The target was a C2 domain-containing protein from the sedge subfamily Cyperoideae, with this sequence: MASCATTAFSYDSNTLEVTIISAEDLRQGRHHVGRGAFVTVQSGQSVASTASGIDDTHGYPLWNERLHINAPPHGGWIQVDVAKRRHGDATNSVHIASVKIPMSDFAYGPIGYKHFLSYRLRDQEGRSNGIVNLCVRRLGGNGEAQFNGEKYTMGYPVAPVGVGYSAYHKY

The starting design was a minibinder of 63 residues: METITVKHKGKEVEAEVERRSDGTIVLTLESPDGDVYTGVQENDIDRTPEEFALWVLERIDSL

A model of the two together, with the target as the first chain:
């Protein structure tokens, strides 16, 4: 499966929009993490990463970066990893901390709702290392359409819209 | 379930807070526009429900 570069035009109903907002109190050893921290989110084979965050206070990077990944099948979880690029080497990084976020914390309510999430990050020994803040939004093709009956299912205008753009757009 | 009130940009905003048995905080709030936003904060985070609500409100303004 491959995402289309025109994804802005079309997302399938199994896509999560994950905005990586910030992290807090990130450490590498006894020191706050400096520049170069970035976040990777993963669901099965679907992976996306941020650029390096802005961090005027060391250990408190800010990204505000929107990522897209496929939702896990079967109601699973997404993994969030924070790593730091080694100086001068964009392809080499050191893992800092991670967390698995269950879909139950963002797979409820209407599609398109923004779910603001704050989770403790932990190192590979299970010790606390920072907090990650993010926002997850489920994107849907016609998922809402079945619900849209009341407002949109749409034996009504927008469609043919499908005229219009509907789902048409479907992306 | 409890209701909290926070002051954001000079206005009071009410939010509903549910505390899970493991200490996780689940937040629901309605923006002045009538949109509903939710939040989940894991139990191992030293931020009160009021601080979390304010943090969410600030993010809504930015997004």
């Amino acid at each position: 499966m491959a995402s289309c570069a025109t994804t802005a035009f079309s997302y399938d109903s199994n896509t999560l929009e994950v905005t990586i907002i910030s992290a807090e109190d990130l450490r590498q050893g006894r020191h706050h993490v400096g520049r170069g921290a970035f976040v990777t989110v993963q669901s099965g084979q679907s992976v996306a990463s941020t650029a390096s965050g802005i961090d005027d206070t060391h250990g408190y990077p800010l990204w505000n970066e929107r990522l897209h990944i496929n939702a896990p099948p079967h109601g699973g979880w997404i993994q969030v990893d924070v790593a730091k690029r080694r100086h001068g080497d964009a392809t080499n990084s050191v893992h800092i901390a991670s967390v698995k976020i269950p879909m139950s914390d963002f797979a409820y309510g209407p599609i398109g709702y923004k779910h603001f999430l704050s989770y403790r990050l932990r190192d590979q020994e299970g010790r606390s290392n920072g907090i990650v803040n993010l926002c997850v939004r489920r994107l849907g093709g016609n998922g809402e359409a079945q619900f849209n009956g009341e407002k949109y299912t749409m034996g009504y205008p927008v469609a043919p819209v499908g005229v219009g753009y509907s789902a048409y757009h479907k992306y | 379930m409890e209701t909290i009130t926070v002051k954001h940009k000079g206005k009071e905003v009410e939010a509903e807070v549910e505390r899970r048995s493991d200490g996780t905080i689940v937040l629901t709030l309605e923006s002045p526009d009538g949109d509903v936003y939710t939040g989940v904060q894991e139990n191992d985070i030293d931020r009160t429900p009021e601080e979390f609500a304010l943090w969410v409100l600030e993010r809504i303004d930015s997004l």

All structures and outcomes described here are unverified predictions from a model, not measurements.

The binder laid its fourth strand alongside the target strand running from H115 to R120, joined by backbone hydrogen bonds from binder residues T38, V40 and E42. The binder's helix covered the target's F116 with W55, V56, R59 and I60. Salt bridges linked binder R20 to target D105, and binder D44 to target R120 and R122. This design was the first baseline.

The first trial was T38S. The threonine lay against the target's Y108 and hydrogen bonded to Y108 and H115. Bearing this substitution, the binder was predicted to bind about as strongly as before, and the baseline stood. Serine kept these contacts and added a backbone hydrogen bond to target K114, so the threonine's methyl group probably contributed little.

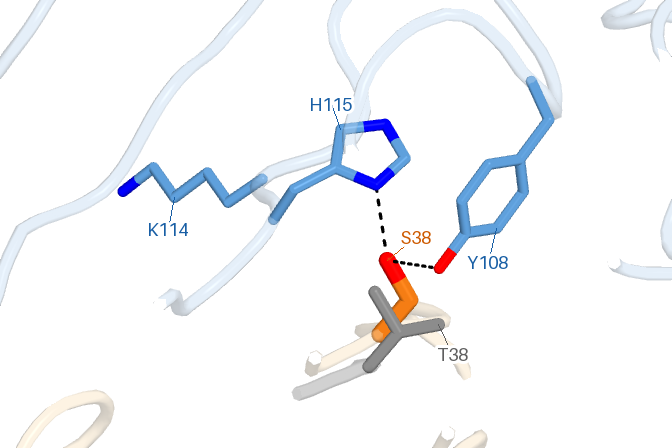
T38S with target Y108, K114 and H115, showing the old side chain in gray, the new one in orange and target residues in blue. The close-ups each come from a single predicted structure, whose polar contacts are dashed; the text goes by what most predictions agree on, which may be fewer bonds.

Trial 2 made the change L63Q at the binder's last residue, which rested on target F116. The change left the predicted interaction essentially alone and was not kept. Glutamine gave up the F116 contact and hydrogen bonded to target K114, perhaps an even exchange.

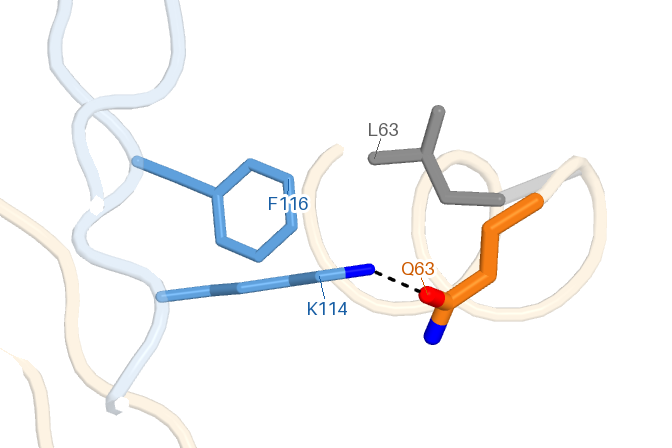
L63Q with target K114 and F116.

Trial 3 combined G39S and E42V. G39, in the fourth strand, only grazed target F116. E42, in the following loop, paired its backbone with target S118, leaned on Y119 and hydrogen bonded to the backbone of R120. When the binder took on both changes, its modelled engagement was impaired, and both were dropped. S39 gained contact with F116 and a hydrogen bond to its backbone, but V42 lost the R120 bond and binder T38 lost its bond to target Y108. A larger residue at 39 may have disturbed the paired strands, though the two effects could not be separated.

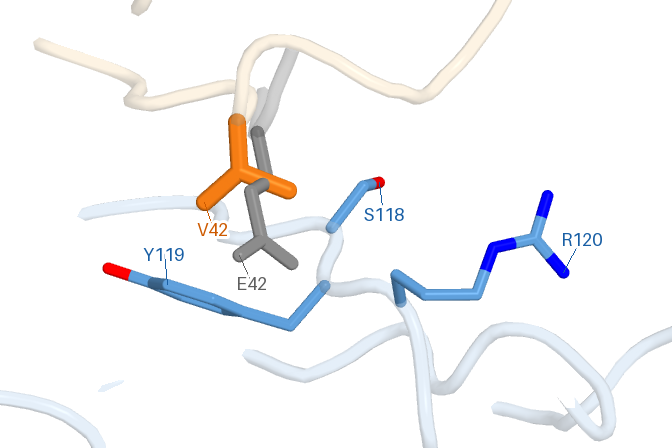
E42V with target S118, Y119 and R120.

Trial 4 tested R59Q in the helix, where the arginine touched target I21 and F116. With this change, the predicted association improved, and the design became the baseline. Glutamine kept both contacts, while binder L63 slipped off F116. The contacts did not explain the gain, although a shorter, neutral side chain may suit these nonpolar neighbours better than a charged one.

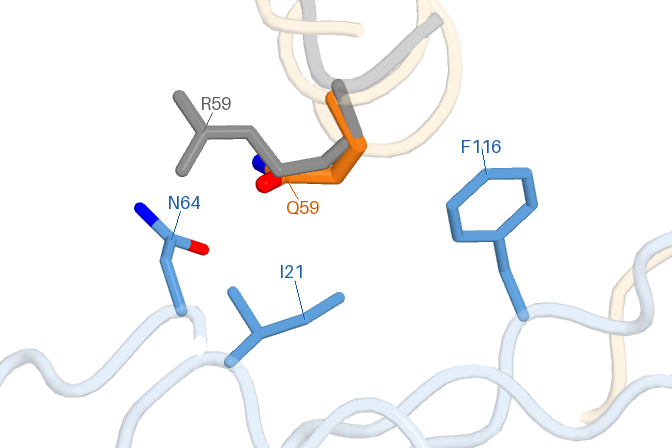
R59Q with target I21, N64 and F116.

Trial 5 was D44F. This loop aspartate lay against target R120, bonded to it through the backbone and formed salt bridges with R120 and R122. Bearing phenylalanine, the binder was predicted to bind far less strongly, and the change was rejected. The other R120 contacts survived, but both salt bridges disappeared. Losing them with nothing in return may have been costly in this design, though that did not establish a need for charge here.

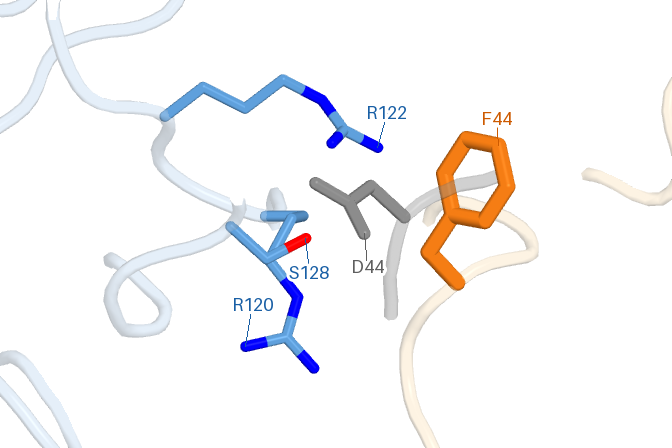
D44F with target R120, R122 and S128.

Trial 6 tried E42D, shortening the residue that met target S118, Y119 and R120. The change strengthened the computed interaction and entered the baseline alongside Q59. Aspartate made the same contacts as glutamate, so these offered no explanation. It may simply have suited the shape of the binder's loop.

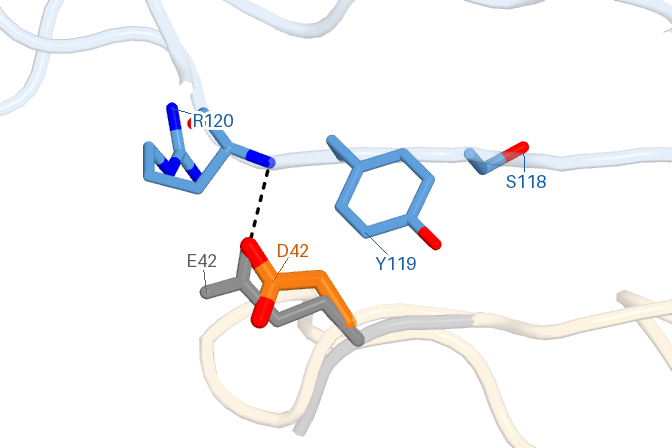
E42D with target S118, Y119 and R120.

Trial 7 paired T38F with D44Y. At this stage T38 touched target Y108 and hydrogen bonded to H115, while D44 contacted target R120 and formed a salt bridge with R122. With both changes, the binder's predicted engagement was enhanced, and both joined the baseline. F38 spread across target Y108, G109, P110, Y113 and H115 while keeping its backbone bonds to K114 and F116. Y44 merely rested on R120. An aromatic ring suits a patch lined with rings and proline, making F38 a plausible source of the gain, but it was not tested alone. The salt bridges at 44 were evidently dispensable in this combination.

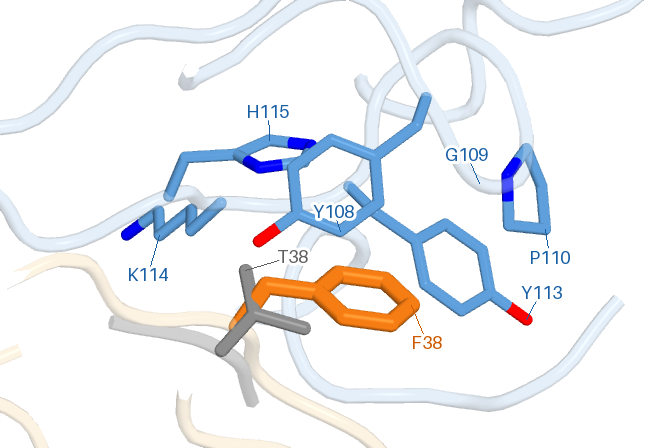
T38F with target Y108, G109, P110, Y113, K114 and H115.

Trial 8 made the change Y44M, replacing the ring that lay on target R120. The predicted association held, and tyrosine stayed. Methionine also lay against R120, and binder D42 gained contact with that arginine. Either side chain could apparently cover its long aliphatic stem.

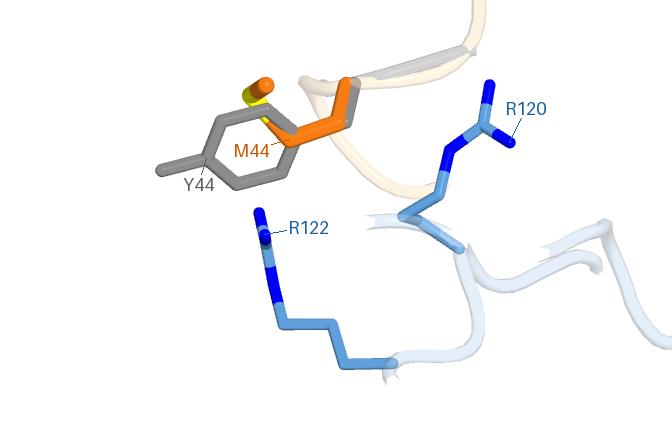
Y44M with target R120 and R122.

Trial 9 tested L27N in the binder's third strand, where the leucine only brushed target Y108. Bearing asparagine, the binder was expected to bind much less strongly, and the change was discarded. N27 made no lasting contact with the target. So small a loss at the interface hardly explained the result; more likely, the leucine supported the binder's own fold in a way a polar residue could not.

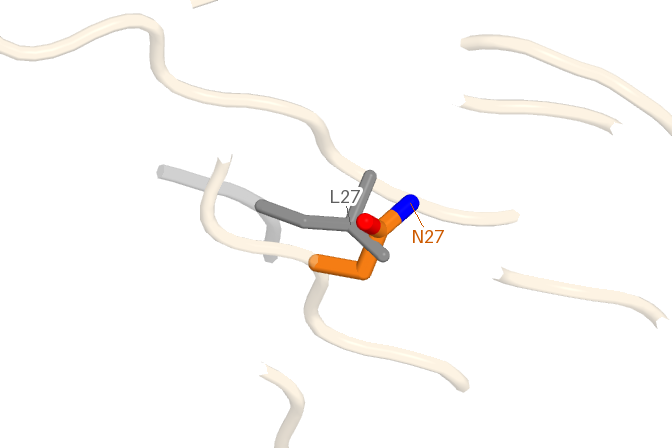
L27N, with no target residue near enough to be drawn.

Trial 10 combined F38E and V40T in the fourth strand. F38 covered the target patch from Y108 to H115, and V40 touched target D105 and L117. The pair greatly weakened the modelled interaction and was rejected. The binder moved on the target, although both positions kept their backbone bonds. E38 lost G109, P110 and Y113, and T40 lost L117. Both changes put polar groups where nonpolar contacts had been, so either or both could have been responsible.

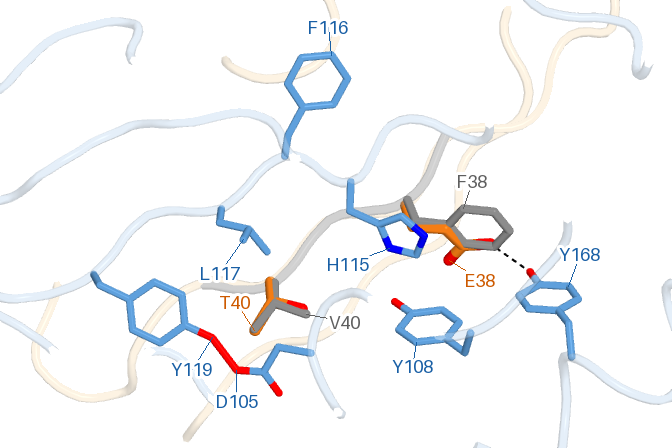
F38E and V40T with target D105, Y108, H115, F116, L117, Y119 and Y168.

Trial 11 was D42G, removing the side chain from a residue that contacted target S118, Y119 and R120. When the binder took on glycine, its predicted engagement was preserved, and the baseline kept aspartate. Of the old contacts only the backbone pairing with S118 remained, while binder Y44 gained a backbone bond to R120. That may have compensated, and glycine, like aspartate, readily adopts loop conformations. The result also cast doubt on the lost R120 bond as the explanation for trial 3.

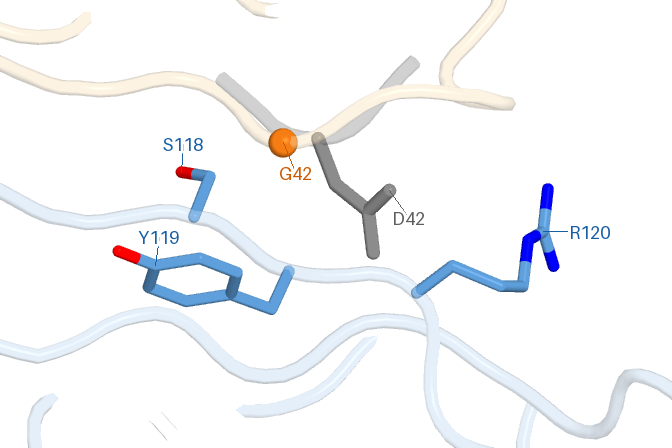
D42G with target S118, Y119 and R120.

Trial 12 tried V36T, at a fourth-strand position touching target Y113. With threonine, the computed association seemed to hold, and the baseline was unchanged. The contact persisted, probably because threonine has nearly the same branched shape as valine.

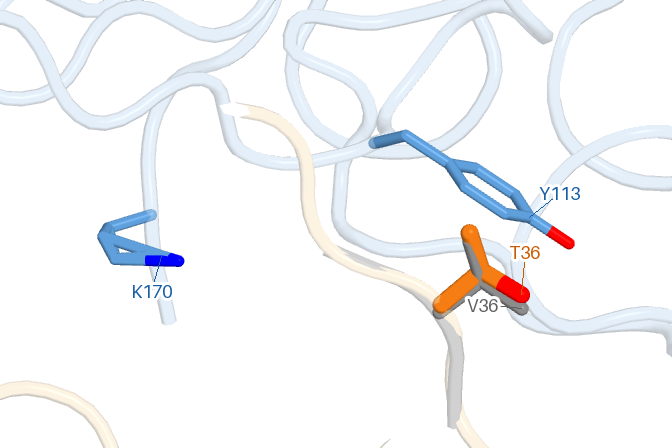
V36T with target Y113 and K170.

Trial 13 paired F38Y with Q59S. F38 lay across the target's Y108 patch, and Q59 touched target I21 and F116. Bearing both substitutions, the binder was predicted to bind with similar strength, and neither was kept. The binder settled differently, but Y38 retained all the phenylalanine's contacts. S59 lost I21, while binder L63 moved from target K114 onto I21 and F116, possibly making up for the smaller side chain.

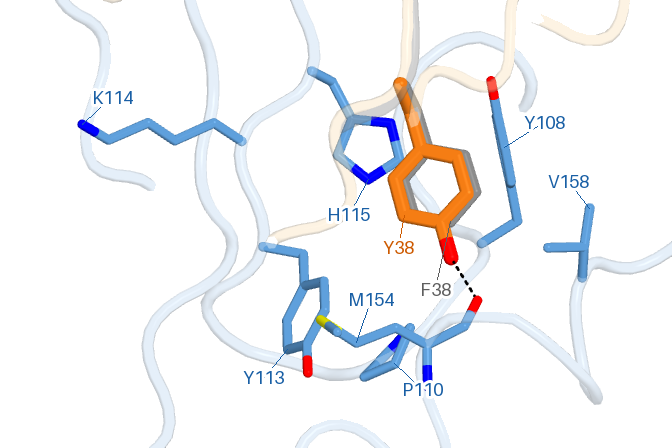
F38Y, with the old binder overlaid on the new pose, beside target Y108, P110, Y113, K114, H115, M154 and V158.

Trial 14 combined V26L and F38S. V26, in the third strand, had only a marginal contact with target Y108, whereas F38 covered that residue and its neighbours. The pair sharply weakened the predicted interaction and was dropped. The binder changed position, and L26 made no persistent target contact. S38 hydrogen bonded to Y108 and H115 but no longer reached G109, P110 or Y113. Those bonds were probably a poor substitute for the ring's coverage, although L26 may also have contributed.

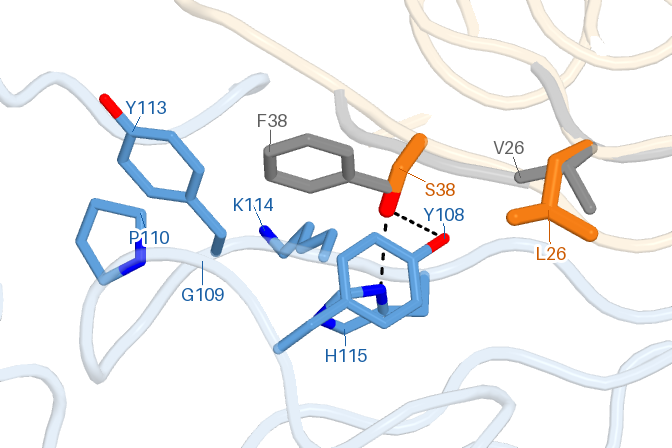
F38S and V26L with target Y108, G109, P110, Y113, K114 and H115.

Trial 15 tested T5I in the binder's first strand, which at this position had no regular contact with the target. With isoleucine, engagement was expected to be preserved, and the change was not adopted. I5 also stayed clear of the target, and both side chains generally fit well in strands.

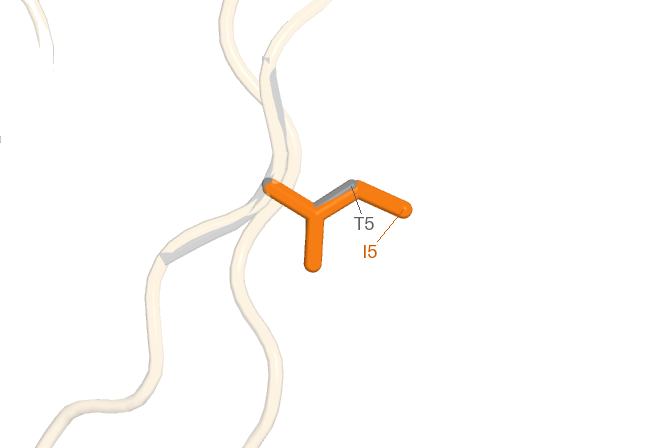
T5I, with the old binder overlaid on the new pose and no target residue near enough to be drawn.

Trial 16 was Y37F, at a fourth-strand residue lying against target K114 and F116. The modelled association held, and tyrosine was retained. Phenylalanine made the same contacts, suggesting that the hydroxyl added little.

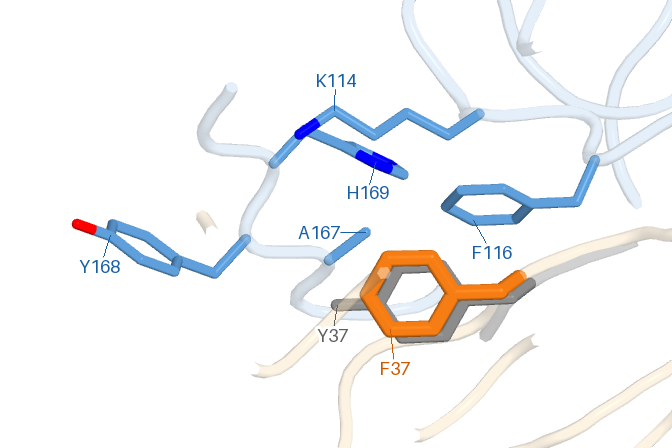
Y37F with target K114, F116, A167, Y168 and H169.

The best design overall came from trial 7 and carried T38F, E42D, D44Y and R59Q. It was predicted to bind far better than the starting design, with a confidently modelled interface. Its sequence was: METITVKHKGKEVEAEVERRSDGTIVLTLESPDGDVYFGVQDNYIDRTPEEFALWVLEQIDSL

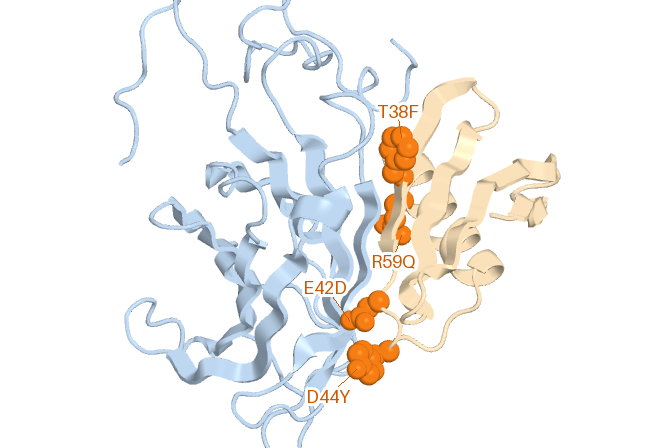
The final complex, with the target in pale blue, the binder in pale orange and side chains that differ from the start as orange spheres.

For this target, the predictions favored a binder strand paired with the backbone at target K114, F116 and S118. Along that strand, the best design placed an aromatic ring at binder position 38 over target Y108, G109, P110, Y113 and H115, and a nonpolar valine at 40 against target L117. Tyrosine appeared to serve as well as phenylalanine at 38. The binder's helix enclosed target F116 with W55, V56 and I60, and neutral glutamine was preferred to arginine at 59. Binder R20 also bridged to target D105, I45 rested against target Y119 and I131, and R47 bonded to target S118, though the helix's large nonpolar residues and these three were never varied.

In the binder's loop, aspartate or glycine suited position 42, and tyrosine or methionine could lie against target R120 from position 44. Positions 5, 36, 37 and 63 tolerated the changes tried. The predictions argued against a polar replacement for L27 and against phenylalanine at 44 without other changes. They also disfavored G39S with E42V, and giving up the ring at 38 for serine or glutamate, although those replacements of the ring were tested only alongside a second change.